A binder for the bacterial ribonuclease VapC faces a site of mixed chemistry. Helices and loops place aliphatic side chains beside amides, a histidine and exposed backbone. Covering the nonpolar surface releases water, but any polar group buried along with it needs a new hydrogen-bond partner.

The target sequence is: MKYMLDTNILIYLLKHRPPSVAQRINALPIEDQLCMSFITYAELLKGAERSTRKNAVQQQLNQLTQQVPVLYPIDARICQHYAEQFTRLKLAGTPIGANDLWIACHALAENATLVTHNIREFERVQELSVITWVE

The starting binder is a nanobody with this sequence: QVKLEESGGGLVQAGGSLRLSCAASGSAIRRYTIGWFRQAPGKEREFVADIIVRLNIAYYADSVKGRFTIYRDNYKNTVYLQMNSLKPEDTAVYYCNAHRSAVNEDYWGQGTQVTVSS

Folding the sequences together gives this model.
């Protein structure tokens, strides 16, 4: 299976707290894949820009991306999902945050399960497989 | 299940360095979070450092940040703890720990003594 980790899940991994996130990764079959959206990577880099320890955080992120690859879109599928989901959510009066919608649509385009602590926001995205590893 | 064997402990002068090894058998370490804990006489066991081996993500107790480095061997089933700028308060028995899943499966080595003299 392919798991796309959102920004908060990756932060929990870097802090090693709570331990349940690392425990779930350790329990995964070896063939399962971990990745992040380029939107998530941008959010992590934004956090590094605001840190008083910018260089240390950037080195941490460089090491992280060696093991959790950053995915960039290769075709229009993410845009097609975005247009469909944005329109449906707007008409239903239940919008989600802009970056979160892009991350969700990237997971749809990749046929990935999104791992997040914010289940309630992402479950509004139709057809998206969403789980949490946070206890 | 995994079996852990620590090595590399010993006596060293303050300011010196040691490298501890945690060699694993019976299972691949990439399935584990491997950590080091230490216990000084009359004290509770305390966390030193761990590594999520699959992701190569390390985390350190504040007391050892900048002095200790935990890292995996890319070819052996082994995790190392490089301890630099050692202080007398680092004196303890150091235990390797392997932790795998949400069901709290913990495996421990027998420990290795580290003694830092002033």
């Amino acid at each position: 299976m392919k798991y796309m980790l959102d920004t908060n899940i990756l932060i929990y991994l870097l802090k090693h707290r709570p331990p349940s996130v690392a425990q779930r990764i350790n329990a995964l079959p070896i063939e399962d894949q971990l990745c992040m959206s380029f939107i998530t990577y941008a959010e992590l880099l934004k956090g590094a820009e605001r840190s008083t320890r910018k260089n240390a955080v950037q080195q941490q992120l460089n090491q992280l991306t060696q093991q959790v690859p950053v995915l960039y879109p290769i075709d229009a599928r993410i845009c097609q999902h975005y247009a469909e989901q944005f329109t449906r959510l707007k008409l239903a009066g239940t919008p989600i945050g802009a970056n979160d919608l892009w991350i969700a649509c990237h997971a749809l385009a990749e046929n990935a399960t999104l791992v997040t602590h914010n289940i309630r926001e992402f479950e509004r995205v139709q057809e998206l497989s969403v789980i949490t590893w946070v206890e | 299940q995994v079996k852990l064997e620590e090595s590399g402990g010993g006596l060293v002068q303050a300011g010196g360095s040691l490298r501890l090894s945690c060699a694993a058998s019976g299972s691949a370490i990439r399935r584990y979070t491997i950590g080091w804990f230490r216990q000084a006489p009359g004290k509770e066991r305390e966390f030193v450092a761990d590594i999520i081996v699959r992701l190569n993500i390390a985390y350190y107790a504040d007391s050892v940040k900048g002095r200790f480095t935990i890292y995996r061997d890319n070819y052996k089933n082994t995790v190392y703890l490089q301890m630099n700028s050692l202080k007398p308060e680092d004196t303890a028995v150091y235990y390797c720990n392997a932790h795998r899943s949400a069901v709290n499966e913990d495996y421990w080595g027998q420990g290795t003594q580290v003694t830092v003299s002033s």

Residues are numbered sequentially along each chain, rather than by an antibody scheme. All structures and binding changes described here are computational predictions, not experimental observations.

All three of the nanobody's recognition loops meet the site. CDR1 lies against target N26 and I30. CDR2 extends from target residues L13 through H16, across A22 and I25, to the loop holding P29 and D32. CDR3 reaches target Q23 and N26. Each mutant is made from, and compared with, the working design, meaning the best sequence so far.

The first mutation, D50S, shortens a CDR2 aspartate that hydrogen-bonds to target H16. Owing to this change, the complex is predicted to weaken, and D50 stays. Serine makes no steady contact, and binder I52 and I57 each lose an interaction with the same histidine. Binder Y59 gains a hydrogen bond to the target L13 backbone, while binder R30 leaves target I30. Serine is probably too short to hold the histidine against the loop.

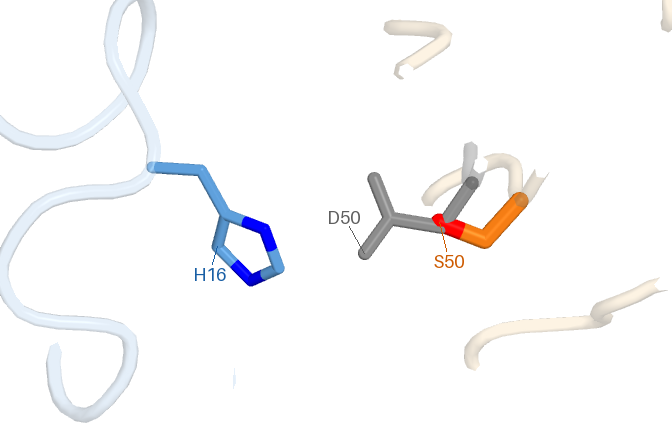
D50S is shown with target H16, with the old side chain in gray, the new one in orange and the target in blue. Dashes in these pictures mark polar contacts in a single prediction; the text goes by what most predictions agree on, which may be fewer bonds.

L55V trims a CDR2 leucine that rests against target L13 and I25. The predicted effect is that binding gets neither stronger nor weaker, and leucine is retained. Valine keeps target I25 and exchanges L13 for V68. Binder R54 and N56 gain hydrogen bonds to target backbone, while binder I52 and I57 lose interactions with target H16. The gains and losses appear to cancel.

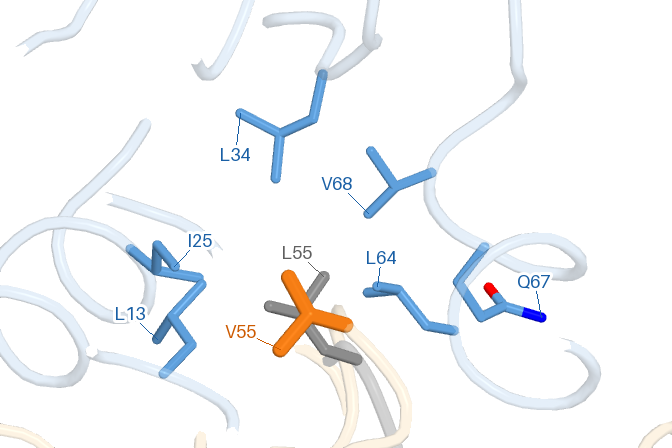
L55V is shown among target L13, I25, L34, L64, Q67 and V68.

T33S removes a methyl group from the CDR1 threonine that hydrogen-bonds to target N26. Predicted engagement of the target by this mutant wanes sharply, so T33 stays. No reliable bound arrangement emerges. Since serine keeps the hydroxyl, the methyl may serve to orient that group or to fill space beside it.

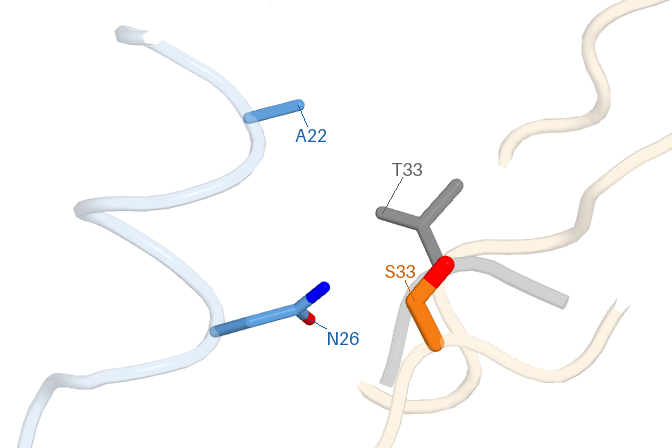
T33S is shown with target A22 and N26.

Y59W enlarges the CDR2 aromatic ring that lies against target K15 and H16. With this mutation, the modelled complex weakens greatly, and tyrosine is kept. The nanobody can no longer be placed on the target with confidence. The indole may be too bulky here, or a poor substitute for a ring that bears a hydroxyl.

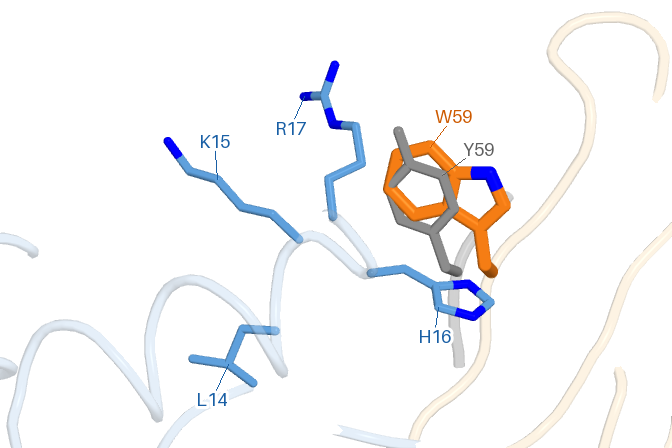
Y59W is shown beside target L14, K15, H16 and R17.

A102Q lengthens a CDR3 alanine that only grazes target Q23. The expected effect is that binding gets weaker, and the mutant is set aside. Yet glutamine settles against target Q23 and hydrogen-bonds to target E135. These added contacts do not explain the loss, though they may fail to repay the cost of dehydrating and immobilizing a flexible amide.

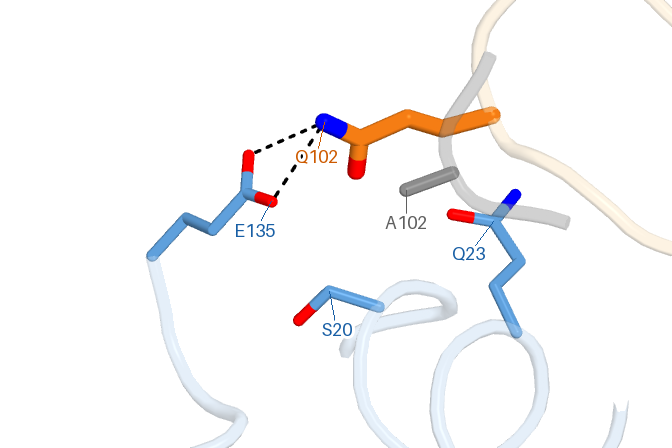
A102Q is shown with target S20, Q23 and E135.

The next mutant combines R30D, Y59S and N104K. Binder R30 in CDR1 touches target I30, Y59 covers target K15 and H16, and N104 in CDR3 has no steady partner. Predicted engagement persists about unchanged, and none of the three is adopted. D30 loses its contact and K104 makes none, but S59 both touches and hydrogen-bonds to target H16. A small hydroxyl side chain may thus stand in for tyrosine, although the other mutations could mask a cost.

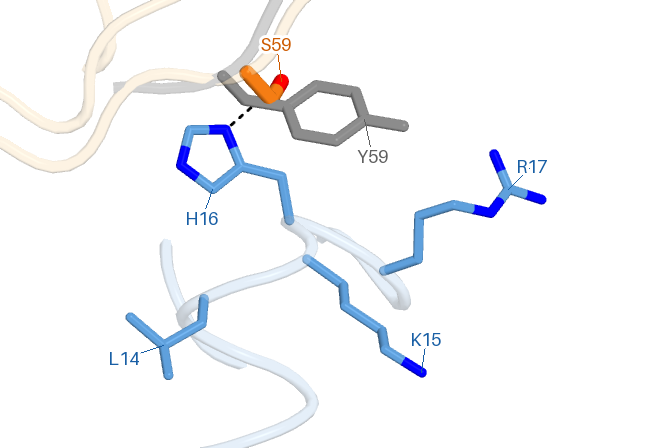
Y59S is shown beside target L14, K15, H16 and R17.

Y32F, Y59D and S101L also come together. Binder Y32 in CDR1 and S101 in CDR3 brush target N26 and Q23 respectively, while Y59 lies on target K15 and H16. Owing to these mutations, the complex is predicted to weaken severely, and all are dropped. No dependable binding geometry remains. A carboxylate may be costly to bury where the ring sat, but the loss cannot be assigned to one mutation.

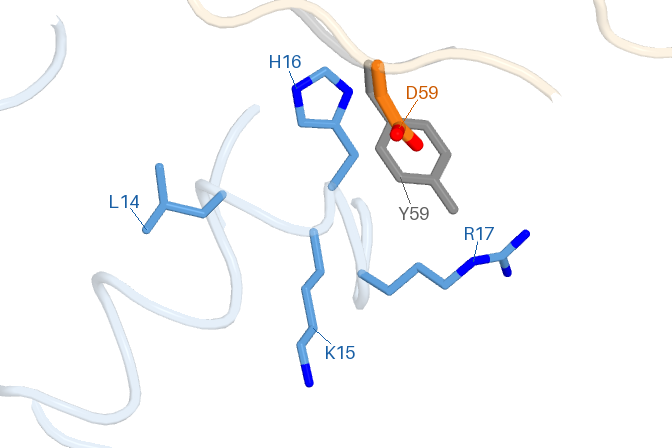
Y59D is shown beside target L14, K15, H16 and R17.

A28S adds a hydroxyl to a CDR1 alanine that has no lasting contact with the target. The computed effect is that binding gets stronger, and S28 enters the working design. Serine has no steady partner on the target either, so contacts do not account for the gain. An influence on the shape or hydration of the loop is possible.

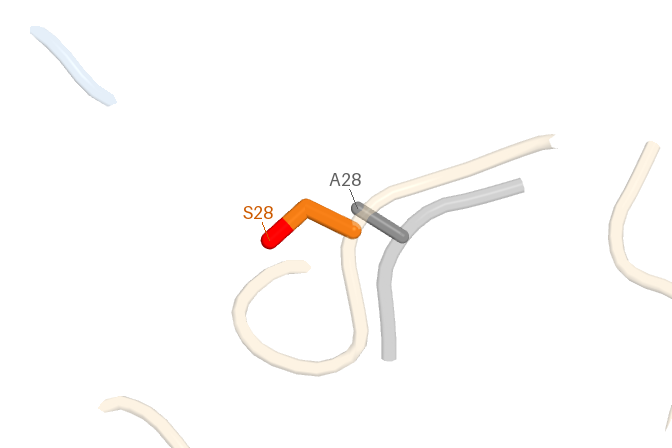
A28S is shown with no target residue close enough to be drawn.

I34V and I52L alter two isoleucines. Binder I34 in CDR1 has no steady contact, whereas I52 in CDR2 leans on target H16 and A22. Predicted engagement intensifies, and both mutations are carried forward. V34 stays out of contact, while L52 meets target L13, A22 and I25. Binder L55 gives up target L13 for L34, Q67 and V68, and binder H99 loses its hydrogen bond to target Q23. Moving the branch point at position 52 plausibly lets the two leucines cover the nonpolar surface better, though V34 may contribute indirectly.

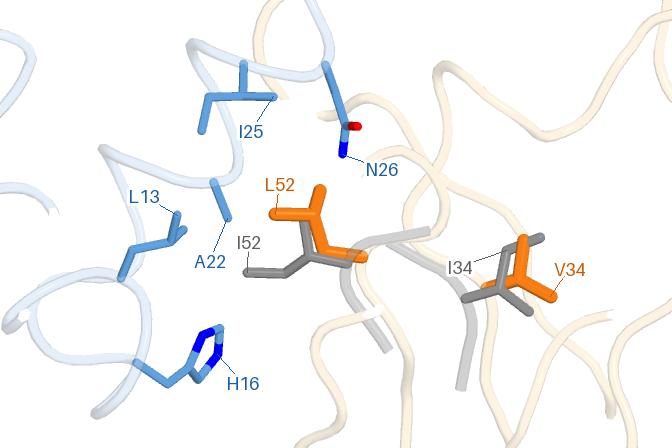
I52L and I34V are shown with target L13, H16, A22, I25 and N26.

R31Q, I57M and S101N change one residue in each loop. Binder R31 hydrogen-bonds to the target L28 backbone and touches target I30, I57 rests on target L13 and L14, and S101 now hydrogen-bonds to target Q23. As a result of these mutations, the modelled complex weakens, and the working design stands. Q31 and M57 keep their predecessors' partners, but N101 merely touches target Q23, and binder A102 loses contact with it. A poorer fit around that glutamine may outweigh new contacts by binder R54 and Y59, although no mutation is isolated.

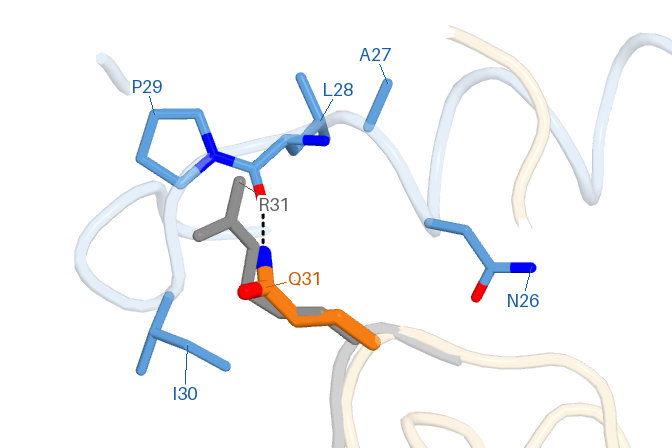
R31Q is shown with target N26, A27, L28, P29 and I30.

R54Y replaces the CDR2 arginine that hydrogen-bonds to the backbone of target P29, I30 and D32 and also lies against I30. The predicted effect is that binding gets much weaker, so R54 stays. Tyrosine touches target I25 but makes none of those bonds. Binder R30 and R31 both lose target I30, though R31 gains a bond to the target P29 backbone. A guanidinium group can donate to several carbonyls at once, which probably explains why a single hydroxyl cannot replace it.

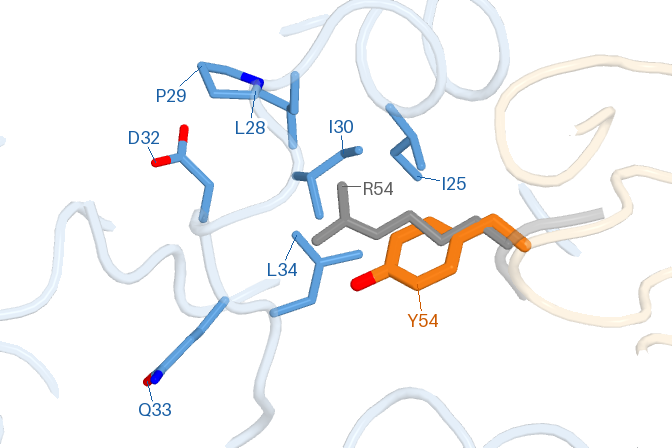
R54Y is shown with target I25, L28, P29, I30, D32, Q33 and L34.

R30F, A102L and N104G are made together. Binder R30 contacts target I30, A102 contacts target Q23, and N104 has no steady partner. Engagement is predicted to intensify, and all three join the working design. F30 stays on target I30, L102 spreads across target Q23, R24 and A27, and G104 remains out of contact. Binder R54 adds a bond to the target L28 backbone. Leucine may cover this helix without the dehydration cost suspected for glutamine, but the gain belongs to the three mutations jointly.

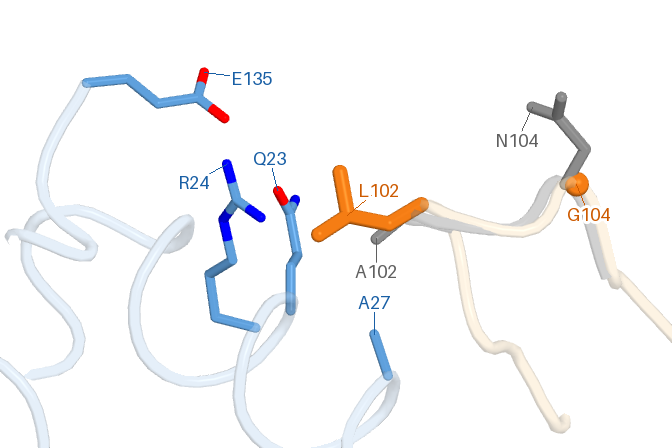
A102L and N104G are shown with target Q23, R24, A27 and E135.

H99R and V103L both fall in CDR3, where H99 now only skims target N26 and V103 has no steady contact. Owing to this pair, the complex is expected to weaken, and neither is kept. The new side chains engage no more than the old ones. Binder R100 loses its bond to the target N26 backbone and L102 loses target R24, although binder R31 and R54 gain contacts. The mutations may disturb how neighboring CDR3 residues sit on the helix.

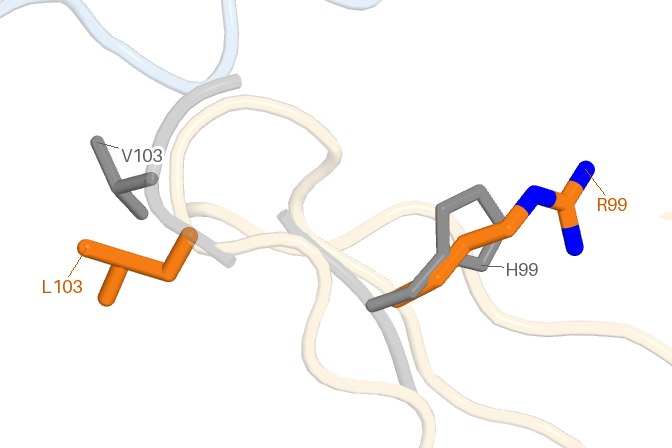
H99R and V103L are shown with no target residue near enough to be drawn.

Another mutant pairs H99R with F30R, changing the histidine near target N26 and the phenylalanine on target I30. The computed effect is that binding gets weaker, and the working design is unchanged. R30 still touches target I30, but R99 comes close to the like charge of target R17. Binder F47 and D50 gain contacts with that arginine, including a salt bridge from D50, while binder R31 and L55 lose contacts elsewhere. Repulsion may contribute. Both mutants containing H99R fare worse, which casts suspicion on it without isolating it.

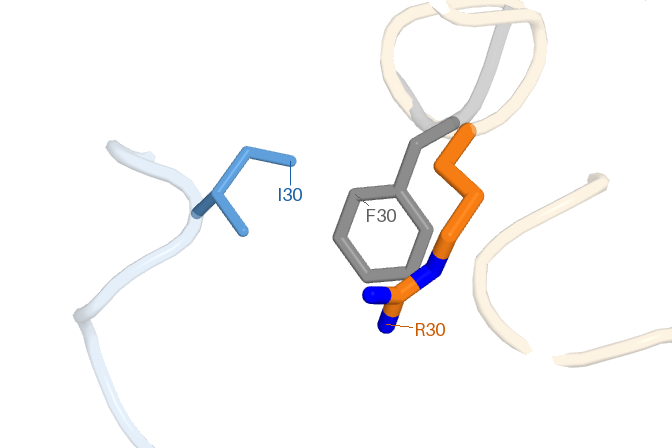
F30R is shown with target I30.

R54L and S101Y replace two hydrogen-bonding residues. Binder R54 bonds to the backbone of target L28, P29, I30 and D32, and S101 bonds to target Q23. Predicted engagement wanes steeply, and both mutations are discarded. No bound structure can be assigned with confidence. Losing the arginine's donors is a plausible cause, in keeping with R54Y, though the bulk of Y101 may add to the damage.

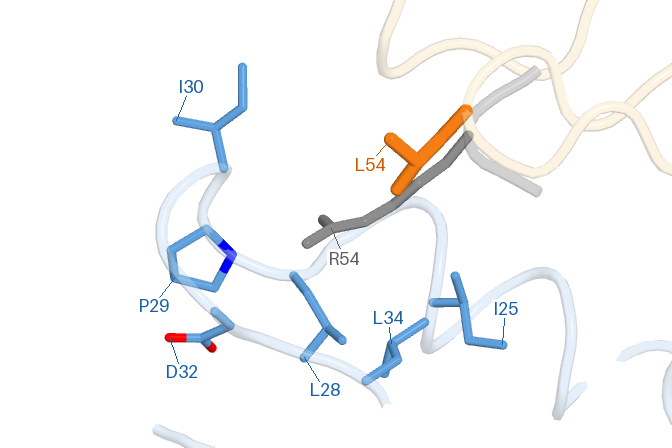
R54L is shown with target I25, L28, P29, I30, D32 and L34.

Y59G removes the side chain of a tyrosine that now hydrogen-bonds to the target L13 backbone and lies against target H16. Owing to this mutation, the modelled complex weakens greatly, and Y59 stays. Glycine scarcely reaches the histidine, and binder R54 loses its bond to the target I30 backbone. Given that serine is tolerated in one combination, the position seems to need a well-fitted contact with the histidine more than a ring as such. Glycine may also loosen the local backbone.

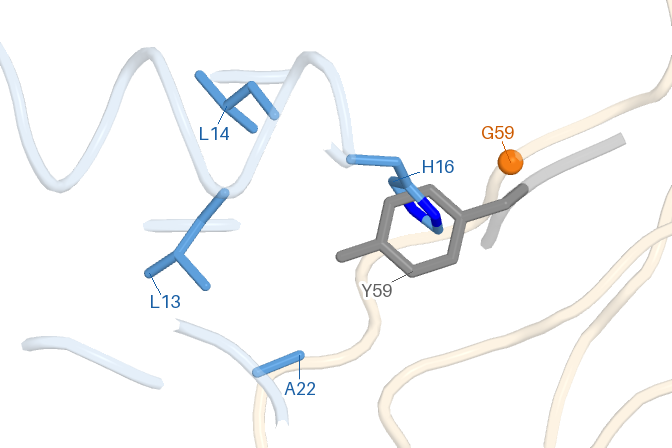
Y59G is shown with target L13, L14, H16 and A22.

The best design overall carries A28S, R30F, I34V, I52L, A102L and N104G. It is predicted to bind far better than the starting nanobody, and its interface is modelled with confidence.

Its sequence is: QVKLEESGGGLVQAGGSLRLSCAASGSSIFRYTVGWFRQAPGKEREFVADILVRLNIAYYADSVKGRFTIYRDNYKNTVYLQMNSLKPEDTAVYYCNAHRSLVGEDYWGQGTQVTVSS

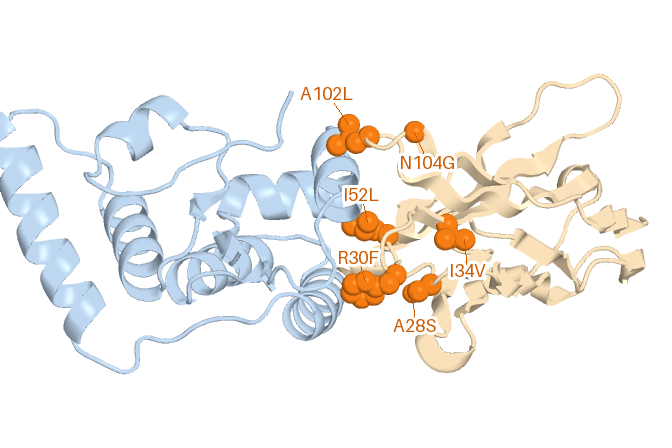
The whole final complex is shown with the target in pale blue, the binder in pale orange and the side chains that differ from the start as orange spheres.

Against this site, the predictions favor precisely placed polar groups around an aliphatic center. Binder R54 supplies several donors to the backbone of the target loop from L28 to D32, supported by binder R31, while binder F30 covers target I30. Threonine is preferred at binder position 33, facing target N26, and aspartate is preferred to serine at position 50. Binder position 59 is well served by tyrosine against target H16, with serine a possible alternative. In the center, binder L52, L55 and I57 cover target L13, L14, A22, I25, L34 and V68, and valine is tolerated at position 55. Along the helix, the favored CDR3 combines hydrogen bonds from R100 and S101 with a nonpolar L102. Binder S28 helps without a steady contact.

The predictions most strongly disfavor giving up the arginine at binder position 54, trimming T33 to serine, or putting tryptophan or glycine at position 59. They also argue against glutamine at position 102 and, less certainly, against arginine at 99 and aspartate at 59. The designs they favor extend nonpolar coverage while keeping the hydrogen bonds to target N26 and the adjoining loop.